An antibody approaching this site on a bacterial SCP2 domain-containing protein faces mixed chemistry. Helices present greasy and charged side chains close together, while a neighboring strand offers polar backbone. Covering the greasy groups pays, but burying a polar group without a partner costs. All structures and binding effects described here are inferred by computation, not observed.

The target sequence is: MKFTFLLFILYLKLKKASKKNPEFQEYIKKEKTKVLIKTADGKRGRMFIFDNGKFSSVPGGDQKEFDVALVWKDADTAFKVMASEDLNESMEASYDGRVVFEGDTLQALWFTGATTFITGKK

The starting antibody Fv is: VH: QVQLVQSGAEVKKPGASVKVSCKASGYTFNYYQIHWVRQAPGQGLEWMGTIFPLFDKPNYAQKFQGRVSMTRDTSTSTVYMELSSLRYEDTAVYYCAREYYDLSKKRFRLNYAALDYWGQGTLVTVSS VL: QSVLTQPASVSGSPGQSITISCTGTSSFDEDKFRVSWYQQHPGKAPKLMIYEVNKRPSGVSSRFSGSKSGNTASLTISGLQAEDEADYYCFSYGSGGKYVFGGGTKLTVL

In silico complex, binder last:
Amino acid sequence: MKFTFLLFILYLKLKKASKKNPEFQEYIKKEKTKVLIKTADGKRGRMFIFDNGKFSSVPGGDQKEFDVALVWKDADTAFKVMASEDLNESMEASYDGRVVFEGDTLQALWFTGATTFITGKK
Amino acid sequence: QVQLVQSGAEVKKPGASVKVSCKASGYTFNYYQIHWVRQAPGQGLEWMGTIFPLFDKPNYAQKFQGRVSMTRDTSTSTVYMELSSLRYEDTAVYYCAREYYDLSKKRFRLNYAALDYWGQGTLVTVSS
Amino acid sequence: QSVLTQPASVSGSPGQSITISCTGTSSFDEDKFRVSWYQQHPGKAPKLMIYEVNKRPSGVSSRFSGSKSGNTASLTISGLQAEDEADYYCFSYGSGGKYVFGGGTKLTVL
């Protein structure tokens, strides 16, 4: 419940930035990638789709056509780390395996960079 | 051919600031953390902080919090370390170093603490 | 909180093996404790010898090896040679985006 809602809020914030933030528009302008954030059991997740400046999103964790997936151990873990909005906590989760990547890890880093436009400047 | 090239030696007075540059080449600059490490004469290595260029995210050792600033310029693949309110004990060689990690693995790992390429060092002398 | 403790000096004769220890404080999680090791000759930048406890970068002699037990990591140099005389540092990630060096160990080859 909390994780699914957090992903929806993330989608809304990225959609707003894609329409109203010129720096974000430039960041996504030439990128073509499908980023799936999901739980390991596949029951919860959301796809974030970037297509040369166009942004869209599809709910659901059981999706196959992604360039990279961020696979969280479980929803509670994902919510705690992502809701912290602390990059160091996210890096520690990757280091210890609470999140693992499937696919193109560079696109996962690129997507993490995209989210910094909406988490506030540190 | 990964390479880190630092700016030249500096002589500063107490109370001044110094800004050391580190230009990276031979790899994708944004995706690797750069560390700043100093060494006072006859002393050990001291970690000062990091900057992750992709995120523009610095982390500083507590000792330097409030006196140090680490920044980057992605267009020139250069990182900067600025140390203010210089004291005599800030006399040291200042190094930049790149942190290695393997982006090809399924389990993404940062914080390997593996500094695989180092700059040549920049001597900063604080003298009246 | 995060501290790495090394002996100040160690010594050995040519051809012997020596071990340098690096012990982390209890703030380190034993299962996640990882170190890298650096060799530094006078006037030179440090050189990465070992990372992730026991991995050697390309070009580093197999005489250098690493291990750990709990929160203590060890660098072992076998077949000691004169050029091994240098300072050696361990280095680790702590937490919160922060890292720490050990105090360093001077290796003397007698």
């Amino acid at each position: 419940m909390k994780f699914t809602f957090l992903l929806f809020i993330l989608y809304l914030k990225l959609k707003k930035a894609s329409k109203k933030n010129p720096e974000f528009q430039e960041y996504i302008k030439k990128e073509k990638t499908k980023v799936l954030i999901k739980t390991a059991d596949g029951k919860r997740g959301r796809m974030f789709i970037f297509d040369n400046g166009k942004f869209s999103s599809v709910p659901g964790g059981d999706q196959k056509e992604f360039d990279v997936a961020l696979v969280w151990k479980d929803a509670d873990t994902a919510f705690k780390v992502m809701a912290s909005e602390d990059l160091n906590e996210s890096m520690e989760a990757s280091y210890d395996g609470r999140v693992v990547f499937e696919g193109d890890t560079l696109q996962a880093l690129w997507f993490t960079g995209a989210t910094t436009f909406i988490t506030g400047k540190k | 051919q990964v390479q880190l090239v630092q700016s030249g030696a500096e002589v500063k007075k107490p109370g001044a600031s110094v800004k050391v540059s580190c230009k990276a080449s031979g790899y994708t600059f944004n995706y690797y953390q750069i560390h700043w490490v100093r060494q006072a004469p006859g002393q050990g290595l001291e970690w000062m902080g990091t900057i992750f260029p992709l995120f523009d995210k610095p982390n500083y050792a507590q000792k330097f919090q409030g006196r140090v600033s680490m920044t980057r310029d992605t267009s020139t693949s250069t990182v900067y370390m600025e140390l203010s309110s210089l004291r005599y004990e800030d006399t040291a060689v200042y190094y930049c170093a790149r942190e290695y990690y393997d982006l090809s693995k399924k389990r993404f790992r940062l914080n390997y603490a593996a500094l695989d390429y180092w700059g040549q060092g920049t001597l900063v002398t604080v003298s009246s | 909180q995060s501290v790495l403790t090394q002996p100040a000096s160690v010594s050995g004769s040519p051809g012997q093996s020596i071990t340098i220890s690096c012990t982390g404080t209890s703030s380190f999680d034993e299962d996640k404790f990882r170190v890298s090791w650096y060799q530094q000759h006078p006037g030179k930048a440090p050189k990465l010898m070992i990372y992730e406890v026991n991995k050697r970068p390309s070009g580093v002699s197999s005489r250098f090896s690493g291990s750990k037990s709990g929160n203590t990591a060890s660098l072992t140099i076998s077949g000691l040679q004169a050029e091994d005389e240098a300072d050696y540092y361990c280095f680790s990630y702590g937490s919160g985006g922060k890292y720490v060096f050990g105090g360093g160990t001077k290796l003397t080859v007698l």

Binder residues are marked HC (heavy chain) or LC (light chain), and unmarked residues belong to the target. Numbering runs sequentially along each chain and follows no antibody scheme. Each design is built on and compared with the incumbent, the best design so far.

## Design 1: CDR-H1 and CDR-H3

Does a design with HC Y31G, HC L103I and HC F108L at least match the incumbent? No, its predicted binding falls far short.

HC Y31 in CDR-H1 lies against L106 and L109, which glycine hardly reaches. In CDR-H3, HC L103 covers those leucines and T105 and makes a backbone hydrogen bond to T105, whereas isoleucine keeps no lasting contact. HC L108 retains the phenylalanine's contacts with F101 and T105 and adds a backbone bond to F101. The HC N59 bond to N88 disappears. Uncovering the leucines is a plausible cause, though no edit is isolated.

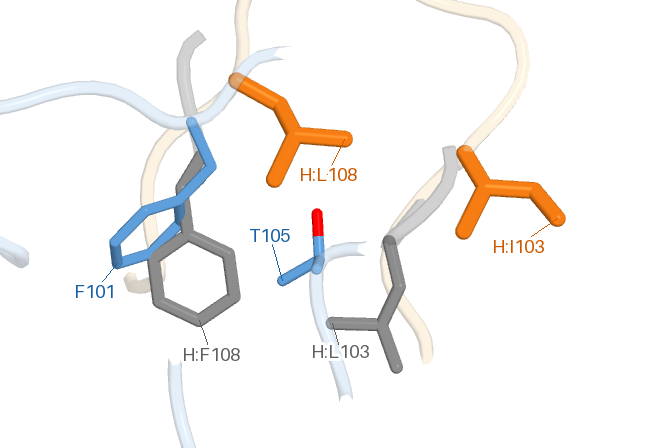
HC F108L and HC L103I near target F101 and T105, with the old binder overlaid on the new pose, old side chains gray, new ones orange and target residues blue. The close-ups each come from a single predicted structure, whose polar contacts are dashed; some don't hold up in repeat predictions, and the text doesn't count them.

## Design 2: HC position 106

What would you expect HC K106N to do to binding, if anything? It probably weakens it, according to the prediction.

This CDR-H3 lysine rests against E102 on the target's strand. Asparagine only grazes F101, E102, G103 and T105. A long, positive side chain may suit the acidic neighbor better, although no salt bridge is modelled.

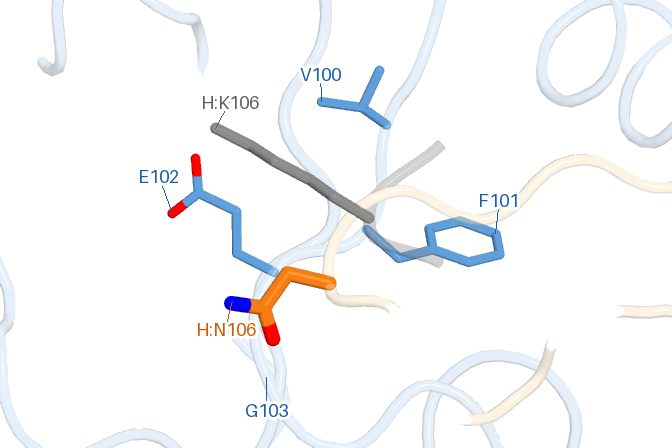
HC K106N beside target V100, F101, E102 and G103.

## Design 3: CDR-H3 and CDR-L3

What about HC L103V, HC R107Y and LC S95I? Together they impair predicted binding.

Valine at HC 103 keeps L106 but loses T105, L109 and the backbone hydrogen bond. HC Y107 meets V100 as arginine did, and LC I95 in CDR-L3 gives up serine's faint contact with E92. HC Y31 gains W110. Both beta-branched replacements for HC L103 have now shed contacts, suggesting that leucine's shape fits better, but each came with other edits.

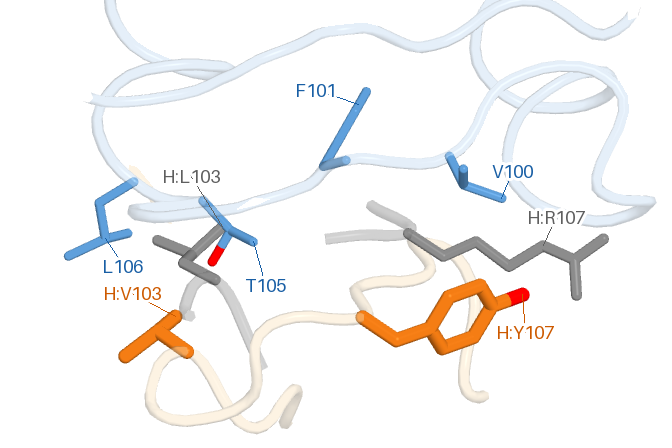
HC R107Y and HC L103V near target V100, F101, T105 and L106, with the old binder overlaid on the new pose.

## Design 4: CDR-H2 and CDR-H3

Should a design with HC K57L, HC N111F and HC Y112T be prioritized? Yes, predicted binding rises, and it becomes the incumbent with all three edits.

HC L57 in CDR-H2 keeps lysine's contact with L87 without placing a charge beside that hydrophobic residue. In CDR-H3, HC N111 only skims M91, E92 and Y95, while phenylalanine settles against M91 and Y95. Neither residue at HC 112 holds a steady contact, and HC R109 stops leaning on Y95. Better hydrophobic matching could explain the gain, but the credit cannot be divided.

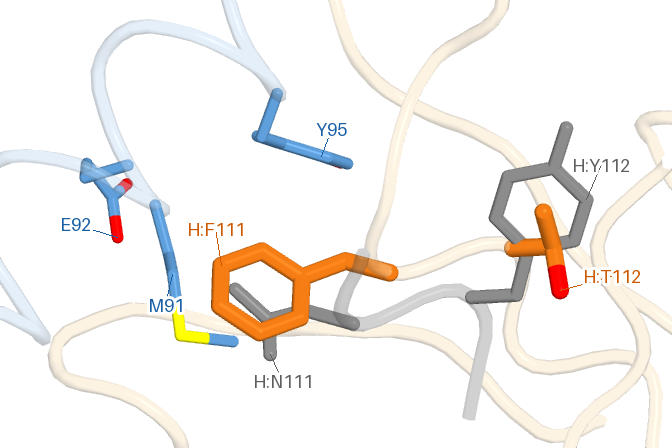
HC N111F and HC Y112T with target M91, E92 and Y95.

## Design 5: Three loops

How do HC F55A, HC R109Q and LC Y93W change affinity? The prediction is that they lower it.

HC F55 in CDR-H2 spans L87, M91, T112 and G113, whereas alanine meets only T116. HC Q109 preserves arginine's hydrogen bond to the Y95 backbone and adds contact with G97. In CDR-L3, LC W93 adds M91 to tyrosine's contacts but loses the hydrogen bond to E92.

Nearby, HC F52, HC L54 and HC N59 release M91, L109 and N88, respectively. New contacts from HC Y101 and HC L103 apparently cannot offset the loosened CDR-H2 and the missing E92 bond.

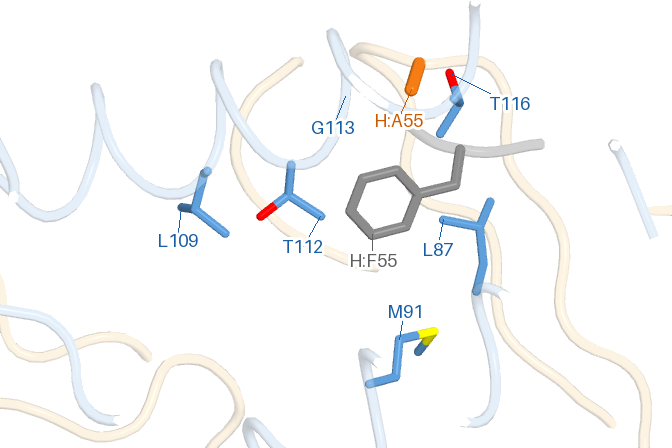
HC F55A among target L87, M91, L109, T112, G113 and T116.

## Design 6: HC position 116

Is HC D116A harmful or helpful to the complex? It is predicted to help, and the edit joins the incumbent.

Neither side chain at this position, near the end of CDR-H3, steadily touches the target. Elsewhere, HC Y101 gains L106, HC L103 gains T105, and HC F108 forms a backbone bond with F101. HC F55 loses G113, HC L110 loses M91, and LC K32 loses its backbone bond to Y95. Removing the charge may let the loop sit differently, but these mixed changes leave the cause uncertain.

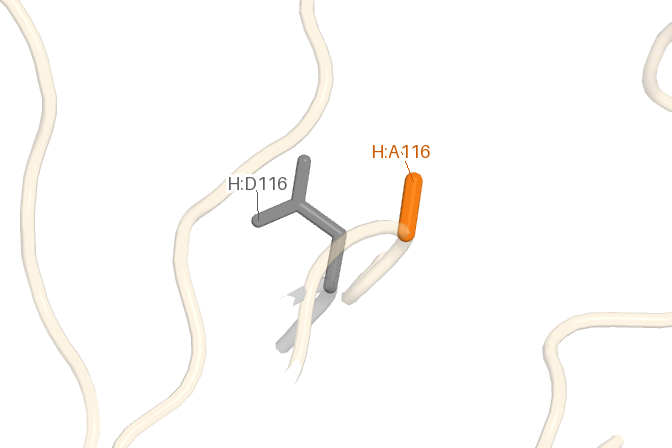
HC D116A, with no target residue close enough to draw.

## Design 7: LC position 31

Is the LC D31Y design at least as good as the incumbent? Yes, it roughly matches it in predicted binding, but the edit is not carried forward.

The CDR-L1 aspartate has no lasting contact, while tyrosine reaches D96. Its neighbor LC K32 switches its salt bridge from D96 to E92, regains the backbone bond to Y95 and escapes the like charge of R98. This looks like an even exchange of interactions.

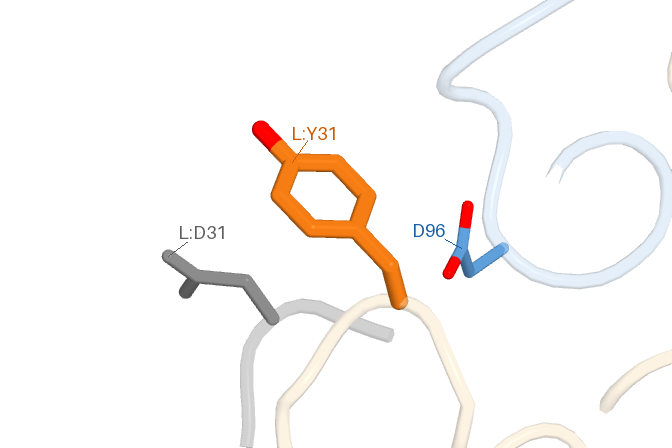
LC D31Y beside target D96, with the old binder overlaid on the new pose.

## Design 8: HC position 108

What effect, if any, should we expect from HC F108S? Probably stronger binding, the model indicates, and the incumbent takes on this edit.

Serine gives up the ring's packing against F101 and T105 but keeps the backbone bond to F101. HC K105 gains a backbone bond with G103 and HC L103 gains L106, while HC R107 leaves E102. A smaller side chain may let CDR-H3 lie closer along the target's strand. Leucine also allowed the F101 bond in design 1, but the accompanying edits obscure its effect.

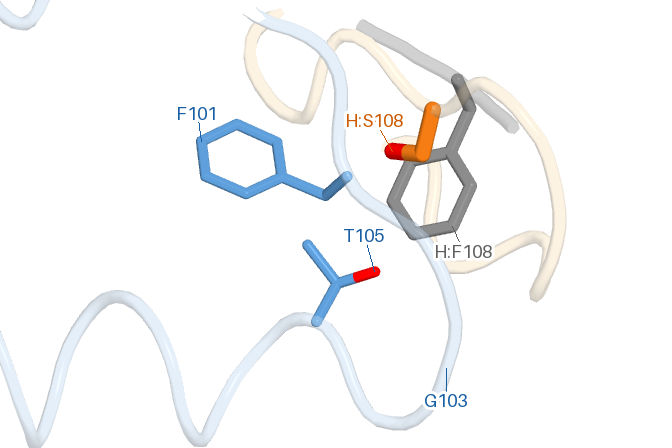
HC F108S near target F101, G103 and T105.

## Design 9: HC position 112

Briefly, what does HC T112S do for binding? It has no appreciable predicted effect, so threonine stays.

Both small hydroxyl side chains merely brush Y95. The methyl group that distinguishes them seems to contribute little at this peripheral CDR-H3 position.

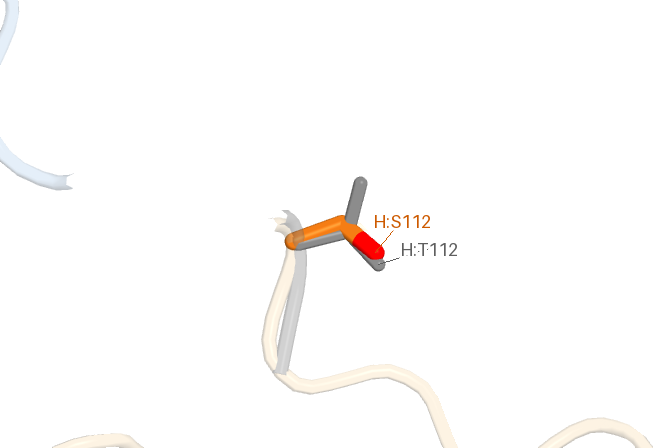
HC T112S, with no target residue near enough to be shown.

## Design 10: HC position 55

Does HC F55Y deserve priority? There is no particular reason, since predicted binding is about unchanged, and the incumbent stands.

Tyrosine keeps L87 and T112, trades T116 for G113, and hydrogen-bonds to the L109 backbone. That bond may only repay the cost of taking a hydroxyl out of water. Either ring covers this helical surface, much of which alanine vacated in design 5.

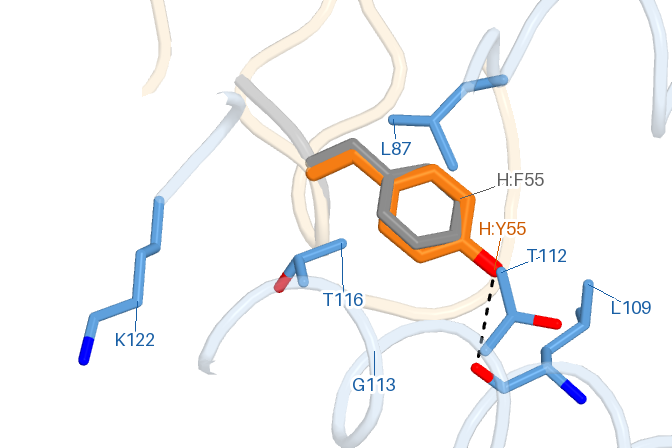
HC F55Y among target L87, L109, T112, G113, T116 and K122.

## Design 11: Along CDR-H3

What happens to affinity with HC Y101Q, HC S104F and HC S108P? It is predicted to fall sharply.

Glutamine abandons the contacts of HC Y101 with L106 and L109. HC F104 loses even serine's light touch on G103 and T105. Proline at HC 108 loses the backbone bond to F101, consistent with its missing amide hydrogen and restricted geometry.

HC K105 also lets go of G103, and HC L103 of L106, although HC F55 and HC R107 gain contacts. Damage to both strand pairing and leucine coverage probably accounts for the drop, in unknown shares.

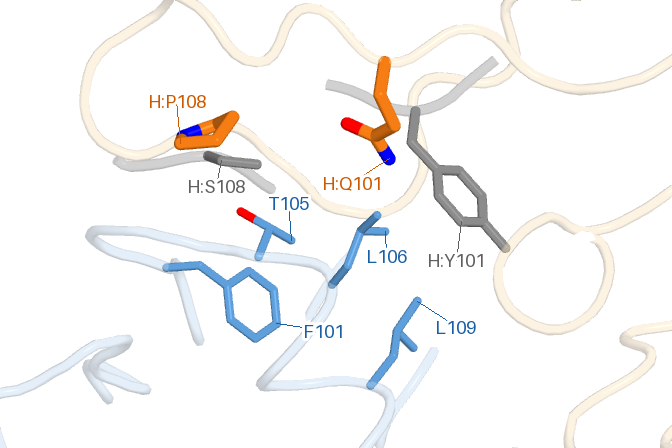
HC S108P and HC Y101Q near target F101, T105, L106 and L109.

## Design 12: HC position 111

Does HC F111N help or harm the complex? Neither, as the prediction is roughly neutral, and phenylalanine is retained.

In this incumbent the ring contacts M91 and S94. Asparagine keeps both, adds Y95 and forms hydrogen bonds with M91 and S94. HC R107 gains a salt bridge to E102, but its backbone bond to F101 goes, as does that from HC K105 to G103. Because this edit reverses part of design 4 without evident cost, it warns against crediting that gain to the ring.

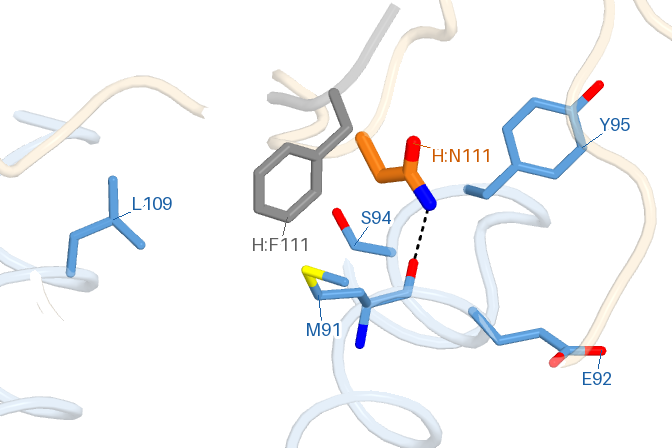
HC F111N with target M91, E92, S94, Y95 and L109.

## Design 13: The light chain

Can a design with LC K32Y, LC R34W and LC Y93F equal the incumbent? No, it is predicted to bind far more weakly.

In CDR-L1, LC Y32 still touches D96 and removes the like charge near R98, but forfeits the salt bridge. LC R34 lies against Y95 and hydrogen-bonds with it, whereas tryptophan scarcely reaches it. LC F93 keeps its packing but lacks the hydroxyl that binds E92.

The heavy chain also loses hydrogen bonds to N88, F101 and G103, and HC R107 approaches the like charge of K38. This acidic stretch seems to need polar partners, though no single edit can be blamed.

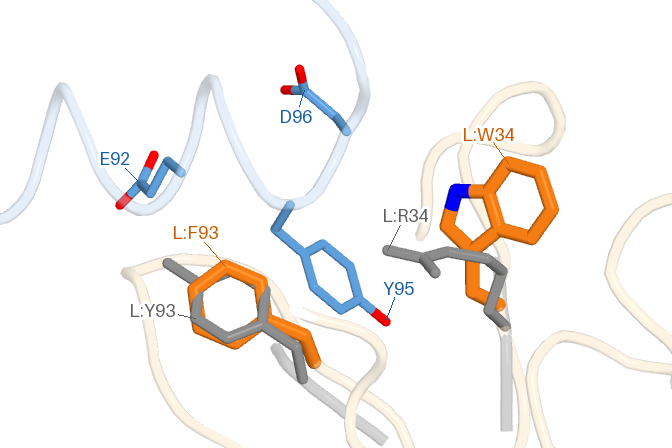
LC Y93F and LC R34W near target E92, Y95 and D96.

## Design 14: Within CDR-H3

What would you expect from HC S104T, HC K106W and HC L110N? Much weaker predicted binding, with no reliable placement of the antibody, so the edits are dropped.

In the incumbent, HC S104 and HC K106 touch the target only lightly, while HC L110 nestles against F101, T105 and L109. A polar asparagine would plausibly suit that largely hydrophobic patch poorly, and tryptophan adds considerable bulk. Without a trustworthy structure, these explanations remain guesses.

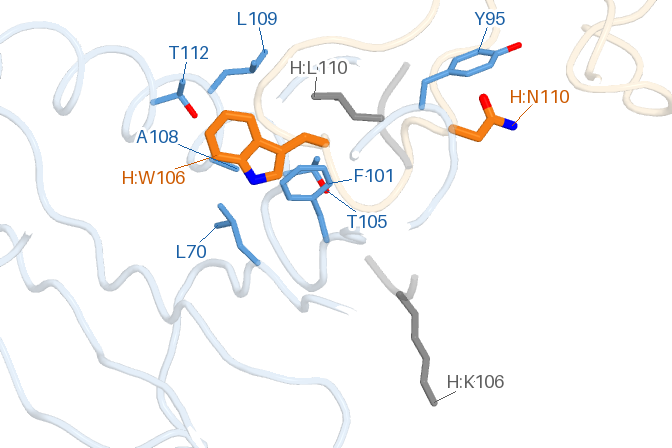
HC K106W and HC L110N overlaid on the incumbent's pose, near target Y95, F101, T105 and L109.

## What this target wants

The best design overall is design 8, carrying HC K57L, HC F108S, HC N111F, HC Y112T and HC D116A. It is predicted to bind far better than the starting antibody, and its interface is modelled with confidence.

Its sequence is: VH: QVQLVQSGAEVKKPGASVKVSCKASGYTFNYYQIHWVRQAPGQGLEWMGTIFPLFDLPNYAQKFQGRVSMTRDTSTSTVYMELSSLRYEDTAVYYCAREYYDLSKKRSRLFTAALAYWGQGTLVTVSS VL: QSVLTQPASVSGSPGQSITISCTGTSSFDEDKFRVSWYQQHPGKAPKLMIYEVNKRPSGVSSRFSGSKSGNTASLTISGLQAEDEADYYCFSYGSGGKYVFGGGTKLTVL

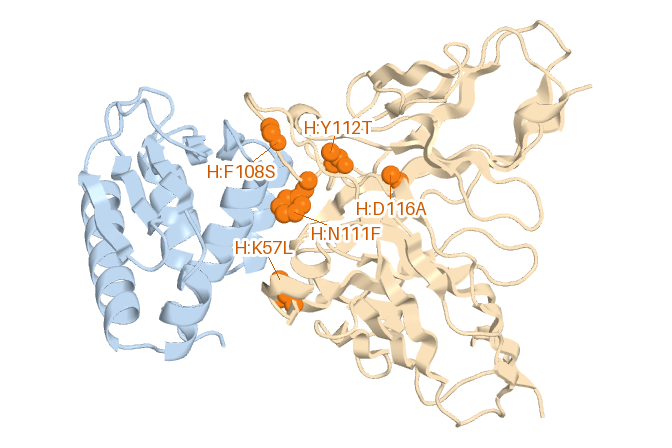
The whole final complex, with the target pale blue, the binder pale orange and side chains that differ from the start shown as orange spheres.

The predictions favor hydrophobic cover for the target's helices. HC Y31, HC Y101, HC L103 and HC L110 surround L106 and L109, while HC L57 and an aromatic ring at HC 55 meet L87. Along the strand, they favor backbone pairing with F101 and G103, with serine preferred to phenylalanine at HC 108. Around E92, Y95 and D96, they favor the polar groups of LC Y93, LC R34 and LC K32. Alanine is preferred to aspartate at HC 116, apparently for indirect reasons, while HC 111, HC 112 and LC 31 tolerate the single edits tried.

The predictions disfavor asparagine at HC 106. They also argue against shrinking the hydrophobic anchors or making them polar, placing beta-branched residues at HC 103 or proline at HC 108, and replacing the light chain's hydrogen-bonding groups with plain aromatic bulk. These last warnings rest on combined edits and are less certain position by position.